# Supplementary Note: Computed Effects of Antibody Fv Changes at a Helix-Loop Site on a TrpR-like Protein

The target was a TrpR-like protein from Oscillospiraceae; the binder was an antibody Fv. Structures and binding effects alike were computed, and nothing here was measured in an experiment.

Target sequence: MNKKDFKNRNDDLFNAVLKLETAEEAKAFFEDLCTWTELEAISQRYQIAVSLSRGLNYNEILEQIGTSSATISRVNRSLKNGAGGYEIVLSRLADK

Starting Fv sequence, heavy chain and light chain: VH: EVQLQQSGAELVKPGASVKLSCTASGFPVTSASMHWVKQRPEQGLEWIGRINLLLDIIRYDPKFQGKATITADTSSNSAYLQVSSLTSEDTAVYYCARFDHQLNAMDYWGQGTSVTVSS VL: DIQMTQTTSSLSASLGDRVTISCRASQDIYKSLNWYQQKPDGTVKLLIYYASNLYSGVPSRFSGSGSGTDYSLTISNLEQEDVATYFCQQDYGGLSTFGGGTKLEIK

Folding the sequences together gives this model.
């Protein structure tokens, strides 16, 4: 599978996500899409991003979330210098 | 009503630094992202970078890394742009703009600050 | 690094004309494309966001279209107040870039 084919499949997924209209629909779709381990990992990375955005330090996050400093560091790099996805979502949610 | 008021024109010497201000009214700078844009005489718009105080994010175009420094001050409801080691290539109008995260666009712009680098 | 190209740097048209300004991205930007108007006095205003959405207060003779790498701004029924430079801008991927601008003049 070349890079172009992989990109096209990812676009189909993100367009499907845009069809979700409620939190219940989103929960159902991601529960069907993911294994429990995958969904737990995705949920944990989001929780780390939220905690970092609220000013928690690494030790506070380690104590509250069963994770590693390597995972926190990776999430922090994505938050500060990634594709901007966390910034979009977290800025919109903070607006209320 | 939303307004962005920028500081006045600057005449500066090569090698110096300049710090430009952009004061917001009608919204707190903590509720939006503030962007900076450069326009050289008879040239197009160049994005410099942004500051999002809510999430503590500052991003620069790589071209301006080390040249520009973006800061903000919540008590004065202002954003700032510092441009260092000035050369004739820094002669430009500098705009600030509010970025609306619902639109993903710069919906309000300041009037621009003219900076002239001359000996 | 995403480059935005406006091939036409200046454009001359008559009152009442329909003009189209093109903008091309160096990669897919998934409609994360805005259009701005800069008047001769330097005033900058948002016209179109997310490729095709008309910003509040902007006349309906302005419209945007496109997807992928190819985008356009159309001004129908050209008026004197439309004398300006028009910039596209991408906001995909956490960094932003502008096109080079298209200066519109009326004969």
């Amino acid at each position: 599978m070349n890079k172009k084919d992989f990109k096209n499949r990812n676009d189909d997924l993100f367009n499907a996500v845009l069809k979700l209209e409620t939190a219940e629909e989103a929960k159902a779709f991601f529960e069907d899409l993911c294994t429990w381990t995958e969904l737990e990992a995705i949920s944990q990375r989001y929780q780390i991003a939220v905690s970092l955005s609220r000013g928690l330090n690494y030790n506070e996050i380690l104590e509250q979330i069963g994770t590693s400093s390597a995972t926190i560091s990776r999430v922090n790099r994505s938050l500060k210098n990634g594709a901007g996805g966390y910034e979009i979502v977290l800025s919109r949610l903070a607006d209320k | 009503e939303v307004q962005l008021q920028q500081s006045g024109a600057e005449l500066v010497k090569p090698g110096a630094s300049v710090k430009l201000s952009c004061t917001a009214s009608g919204f707190p700078v903590t509720s939006a992202s503030m962007h900076w844009v450069k326009q050289r005489p008879e040239q197009g718009l160049e994005w410099i970078g942004r500051i999002n105080l809510l999430l503590d994010i500052i991003r620069y175009d790589p071209k301006f890394q080390g040249k520009a420094t973006i800061t903000a001050d919540t008590s004065s409801n202002s954003a700032y742009l510092q441009v260092s080691s000035l050369t004739s290539e820094d002669t430009a109008v500098y705009y600030c703009a509010r970025f609306d995260h619902q639109l993903n666009a710069m919906d309000y712009w300041g009037q621009g600050t003219s900076v002239t680098v001359s000996s | 690094d995403i480059q935005m190209t406006q091939t036409t740097s200046s454009l001359s048209a008559s009152l009442g004309d329909r003009v189209t300004i093109s903008c091309r991205a160096s990669q897919d930007i998934y409609k994360s494309l805005n259009w701005y108007q800069q008047k001769p006095d330097g005033t900058v205003k948002l016209l179109i966001y997310y490729a095709s959405n008309l910003y509040s207060g902007v006349p309906s003779r302005f419209s945007g279209s496109g997807s992928g790498t190819d985008y356009s701004l159309t001004i129908s029924n050209l008026e004197q107040e439309d004398v300006a430079t028009y910039f596209c801008q991408q906001d995909y991927g956490g960094l932003s870039t502008f096109g080079g601008g298209t200066k519109l003049e009326i004969k």

Antibody residues are numbered sequentially along each chain.

## The site and the starting interface

The modelled site combined a helical stretch from L79 to N81, a short loop (G82 to G84), and a following helix presenting E87, I88, L90, S91 and R92. K7 and D11, on a helix near the target's N-terminus, lay at the light-chain edge. The surface therefore mixed charged groups with small greasy patches.

In the starting model, CDR-H2 supplied most of the contacts. Heavy-chain R50 formed a salt bridge with target E87, and N52 hydrogen-bonded to E87 and S91. L55 packed against E87 and L90, while I57 packed against L79 and E87. The backbones of L55 and D56 hydrogen-bonded to K80. R59 reached N81 and the backbone of G82. In CDR-H3, H101 and Q102 met S91 and R92. Light-chain Y30 contacted D11, and the backbone of G94 paired with that of A83.

## Heavy-chain L55E/I57W/Q102E

This triple mutant was strongly disfavored by the calculation, so the parent sequence was unchanged. L55 had packed on E87 and L90, I57 on L79 and E87, and Q102 on R92. The mutant gave no reliable binding pose. One plausible contributor is the acidic side chain of E55 near target E87, but the three changes cannot be separated.

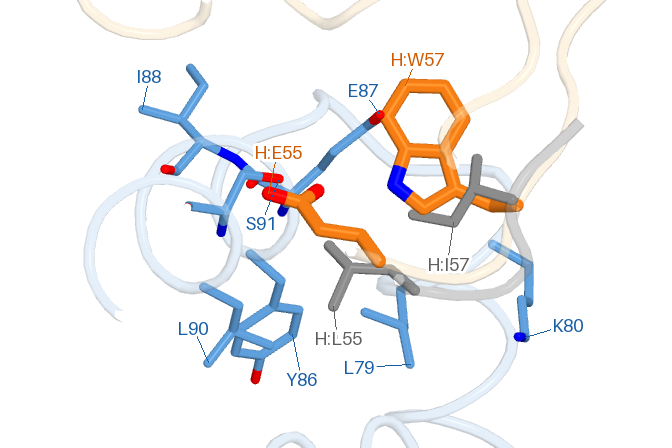
Heavy-chain L55E and I57W modelled onto the earlier pose, near target L79, K80, E87 and L90; old side chains are gray, new ones orange and target residues blue. Here and below, any dashes link polar atoms that lie close in one sampled model; the description keeps to bonds found in a majority of the models.

## Heavy-chain A32G

The glycine mutant ranked far lower than the parent sequence and was not carried forward. A32, in CDR-H1, had no steady contact with the target, and the mutant's binding pose could not be predicted with confidence. The contacts do not explain the size of the drop.

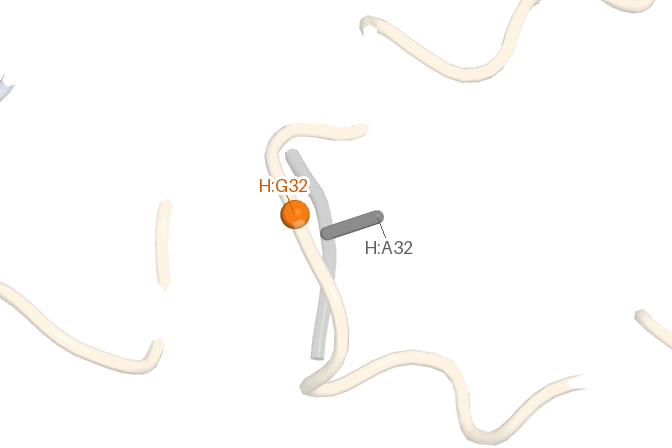
Heavy-chain A32G modelled onto the earlier pose, with no target residue close enough to be drawn.

## Heavy-chain N104L

The predicted effect of this CDR-H3 change was strongly negative, and the parent sequence stood. N104 had only grazed target I88 and R92. Leucine replaced a polar side chain with a greasy one, and the model no longer placed the antibody dependably. Such marginal contacts account poorly for so large a loss.

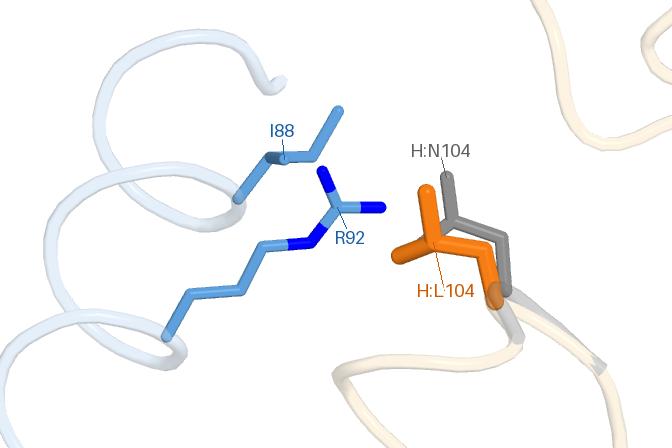
Heavy-chain N104L modelled onto the earlier pose, near target I88 and R92.

## Heavy-chain R59I

The isoleucine mutant was expected to reduce affinity greatly, and it was set aside. The R59 side chain had hydrogen-bonded to N81 and to the backbone of G82, while also packing on N81. Isoleucine cannot form side-chain hydrogen bonds, which probably contributed to the loss of a trustworthy pose.

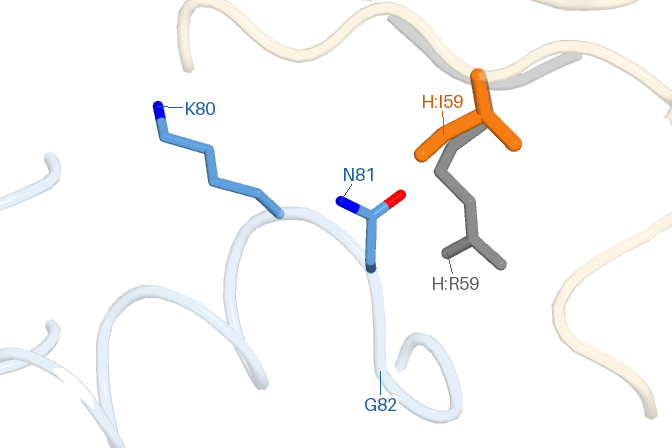
Heavy-chain R59I modelled onto the earlier pose, near target K80, N81 and G82.

## Heavy-chain I57Y

Tyrosine at position 57 was heavily disfavored by the calculation, leaving the parent sequence in place. I57 had packed against target L79 and E87. Tyrosine is larger and aromatic, and may have fitted this patch poorly; the predicted complex was too uncertain to show what replaced the old contacts.

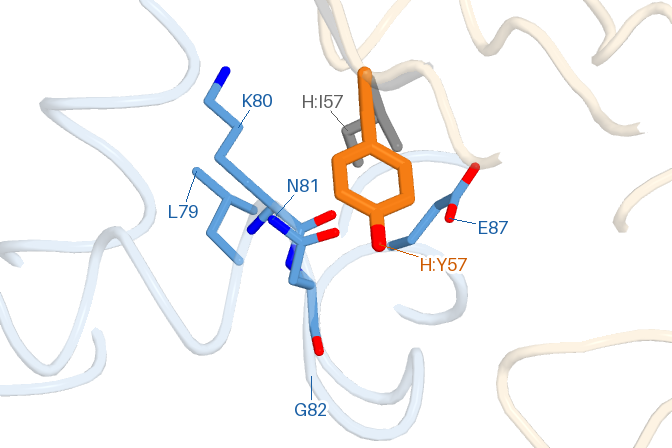
Heavy-chain I57Y modelled onto the earlier pose, near target L79, K80, N81, G82 and E87.

## Heavy-chain D56L

This mutant also ranked far below the parent sequence and was not retained. D56 had hydrogen-bonded to K80 through its backbone, a contact that does not strictly depend on the side chain. Leucine did, however, remove a negative charge near a lysine, a possible reason why no dependable pose emerged.

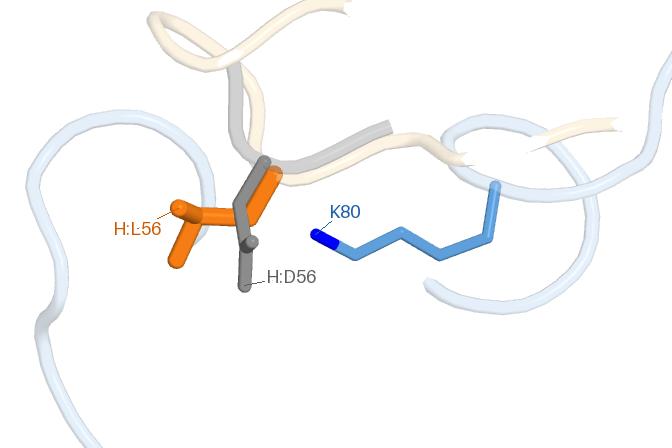
Heavy-chain D56L modelled onto the earlier pose, near target K80.

## Heavy-chain R59Q/H101F/Q102W

The predicted effect of the combined changes was strongly negative, and the parent sequence remained the reference. R59 had engaged N81 and G82; H101 had packed on S91 and bonded to R92 through its backbone; Q102 had packed on R92. The mutant's placement was unreliable. Loss of the arginine's positive charge may have mattered, but no single change can be blamed.

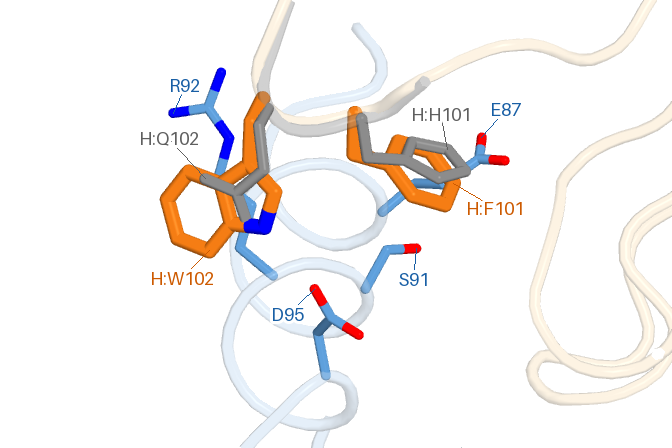
Heavy-chain H101F and Q102W modelled onto the earlier pose, near target E87, S91, R92 and D95.

## Light-chain Y30E

Glutamate at this CDR-L1 position was expected to reduce affinity severely, and the change was dropped. Y30 had hydrogen-bonded to and packed on target D11. The substitution put an acid beside an acid, so charge repulsion is a reasonable explanation for the failure to obtain a confident pose.

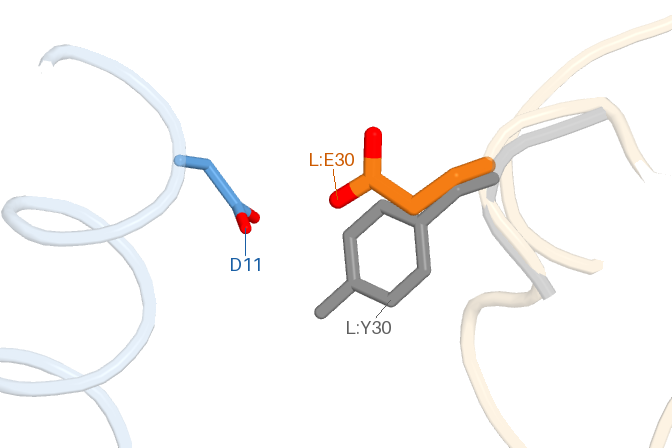
Light-chain Y30E modelled onto the earlier pose, near target D11.

## Light-chain D91V

This CDR-L3 mutant was favored by the calculation and became the new parent sequence. Neither D91 nor V91 held a steady target contact, and the packing of heavy-chain L54 on target A94 was lost. The contacts therefore do not explain the predicted gain.

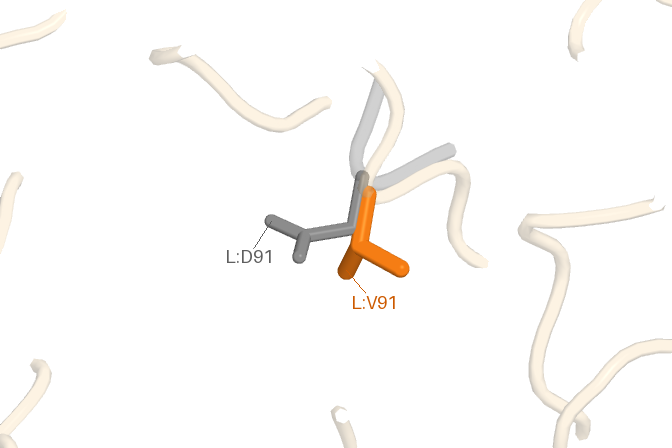
Light-chain D91V, with no target residue close enough to be drawn.

## Heavy-chain H101E/Q102D with light-chain D28R

Measured against the D91V parent sequence, this mutant ranked far lower, and D91V was kept without these additions. H101 had contacted S91 and R92, Q102 had packed on R92, and light-chain D28 had formed a salt bridge with K7 despite lying near acidic D11. Arginine at position 28 would have faced K7 with like charge, a possible contributor. No pose was secure enough to divide the effect among the three changes.

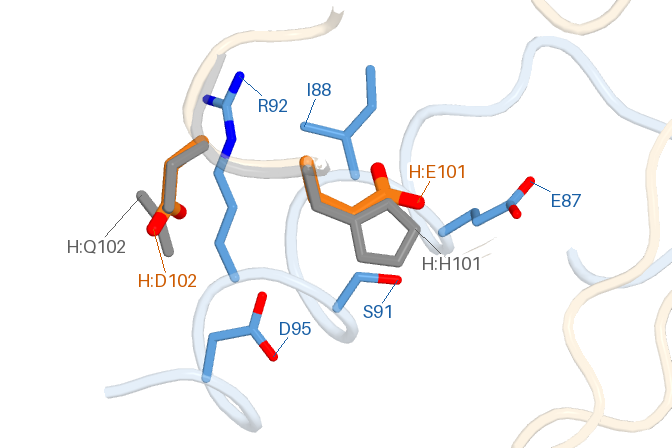
Heavy-chain H101E and Q102D modelled onto the earlier pose, near target E87, I88, S91, R92 and D95.

## Heavy-chain A32G/D100T/H101Y

The combination was expected to enhance affinity, and all three changes joined D91V in the parent sequence. Y101 kept the packing on S91 and the backbone hydrogen bond to R92, while adding a hydrogen bond to E87 and packing on E87 and I88. G32 came only marginally near D95, and T100, like D100, had no steady contact. Light-chain Y30 also gained packing on K7. Tyrosine's aromatic, polar side chain plausibly helped, though the combination does not isolate its share.

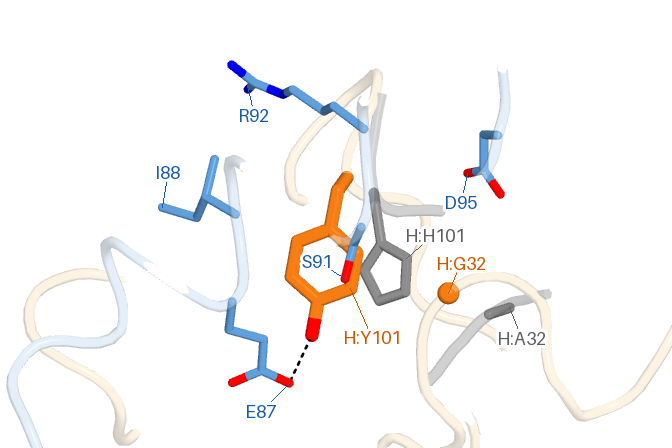
Heavy-chain A32G and H101Y, near target E87, I88, S91, R92 and D95.

## Heavy-chain L53I

This change was predicted to be essentially neutral, and the parent sequence was retained. Neither L53 nor I53 made a steady target contact. The exchange of one greasy side chain for another of equal size agrees with the flat result.

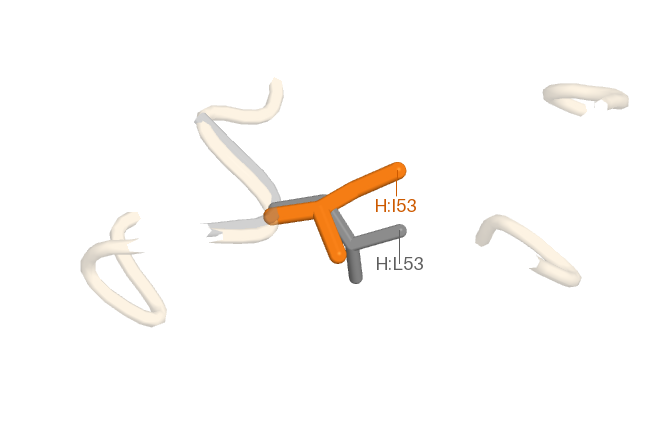
Heavy-chain L53I, with no target residue close enough to be drawn.

## Heavy-chain R50T/L55F/R59G

The calculation strongly disfavored this mutant, and none of its changes was adopted. R50 had formed a salt bridge with E87, L55 had packed on E87 and L90, and R59 had held N81 and the backbone of G82. Removing two positive charges likely weakened the polar anchoring, but the separate contributions, including that of F55, remain unknown without a confident pose.

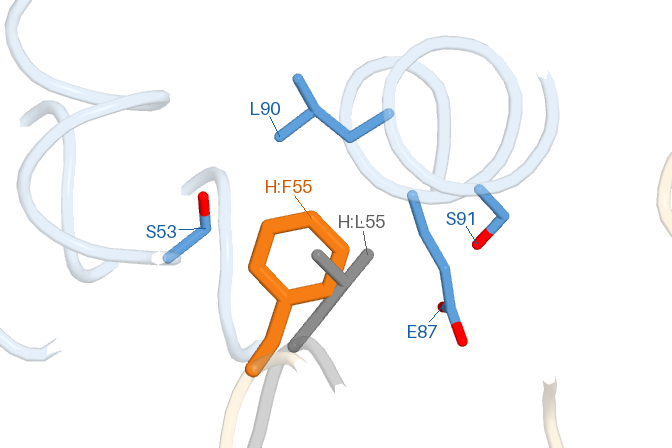
Heavy-chain L55F modelled onto the earlier pose, near target S53, E87, L90 and S91.

## Heavy-chain L55M with light-chain Y30W/G94K

Affinity was expected to fall sharply, so the parent sequence was unchanged. Here the model did retain a pose. M55 kept the old contacts and added packing on S53 and L79, and K94 hydrogen-bonded to N81. Against this, W30 lost the hydrogen bond and packing to K7, the G94 backbone pairing with A83 disappeared, and R59 exchanged its bond to the backbone of G82 for one to that of K80. The lost light-chain contacts may have outweighed the gains, but the contact changes do not settle the matter.

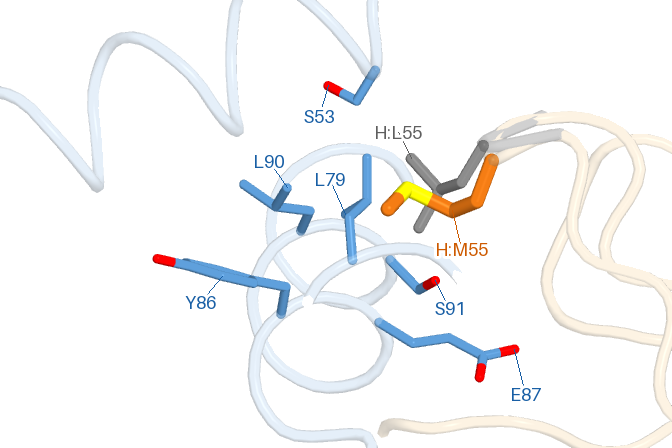
Heavy-chain L55M, near target S53, L79, E87, L90 and S91.

## Heavy-chain Y101N

Asparagine ranked far below the parent sequence, which kept Y101. The tyrosine had hydrogen-bonded to E87, packed on E87, I88 and S91, and bonded to R92 through its backbone. Asparagine is smaller and lacks an aromatic ring, so lost packing is a likely reason that the pose became unreliable.

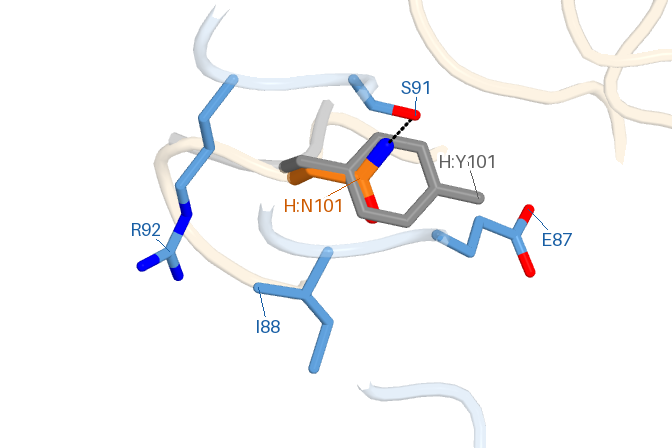
Heavy-chain Y101N, near target E87, I88, S91 and R92.

## The final design

The best-ranked design carried light-chain D91V and heavy-chain A32G/D100T/H101Y. It ranked far above the starting antibody, with moderate confidence in its predicted interface.

Final Fv sequence, heavy chain and light chain: VH: EVQLQQSGAELVKPGASVKLSCTASGFPVTSGSMHWVKQRPEQGLEWIGRINLLLDIIRYDPKFQGKATITADTSSNSAYLQVSSLTSEDTAVYYCARFTYQLNAMDYWGQGTSVTVSS VL: DIQMTQTTSSLSASLGDRVTISCRASQDIYKSLNWYQQKPDGTVKLLIYYASNLYSGVPSRFSGSGSGTDYSLTISNLEQEDVATYFCQQVYGGLSTFGGGTKLEIK

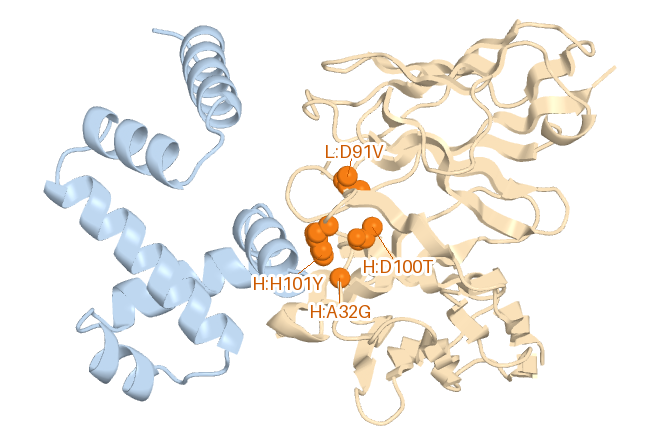
The whole final complex, with the target pale blue, the binder pale orange and the side chains that differ from the start shown as orange spheres.

## What this target wants from a binder

The predictions favor a CDR-H2 that combines charge with compact greasy side chains. At heavy-chain position 50, arginine suits acidic E87; its replacement was tested only in combination. Position 59 also favors arginine, which reaches N81 and the G82 backbone: isoleucine alone fared far worse, as did combinations containing glutamine or glycine. Aspartate is preferred over leucine at 56, beside K80. Isoleucine suits the L79/E87 patch at 57, where tyrosine alone was strongly disfavored. Leucine remains the safest choice at 55, although its alternatives were never tested alone.

In CDR-H3, the predictions favor tyrosine at 101, spanning E87, I88 and S91. Asparagine there was strongly disfavored; the advantage over histidine is less certain because the changes came together. At light-chain position 30, tyrosine suits the K7/D11 edge, and an acid should be avoided. Keeping light-chain D28 near K7 and G94 beside A83 is prudent, though neither was tested in isolation.

Residues without direct contacts still deserve care. Light-chain D91V was favored without a visible contact reason, while heavy-chain A32G was strongly disfavored alone yet present in a favored combination. Its effect may therefore depend on the surrounding sequence.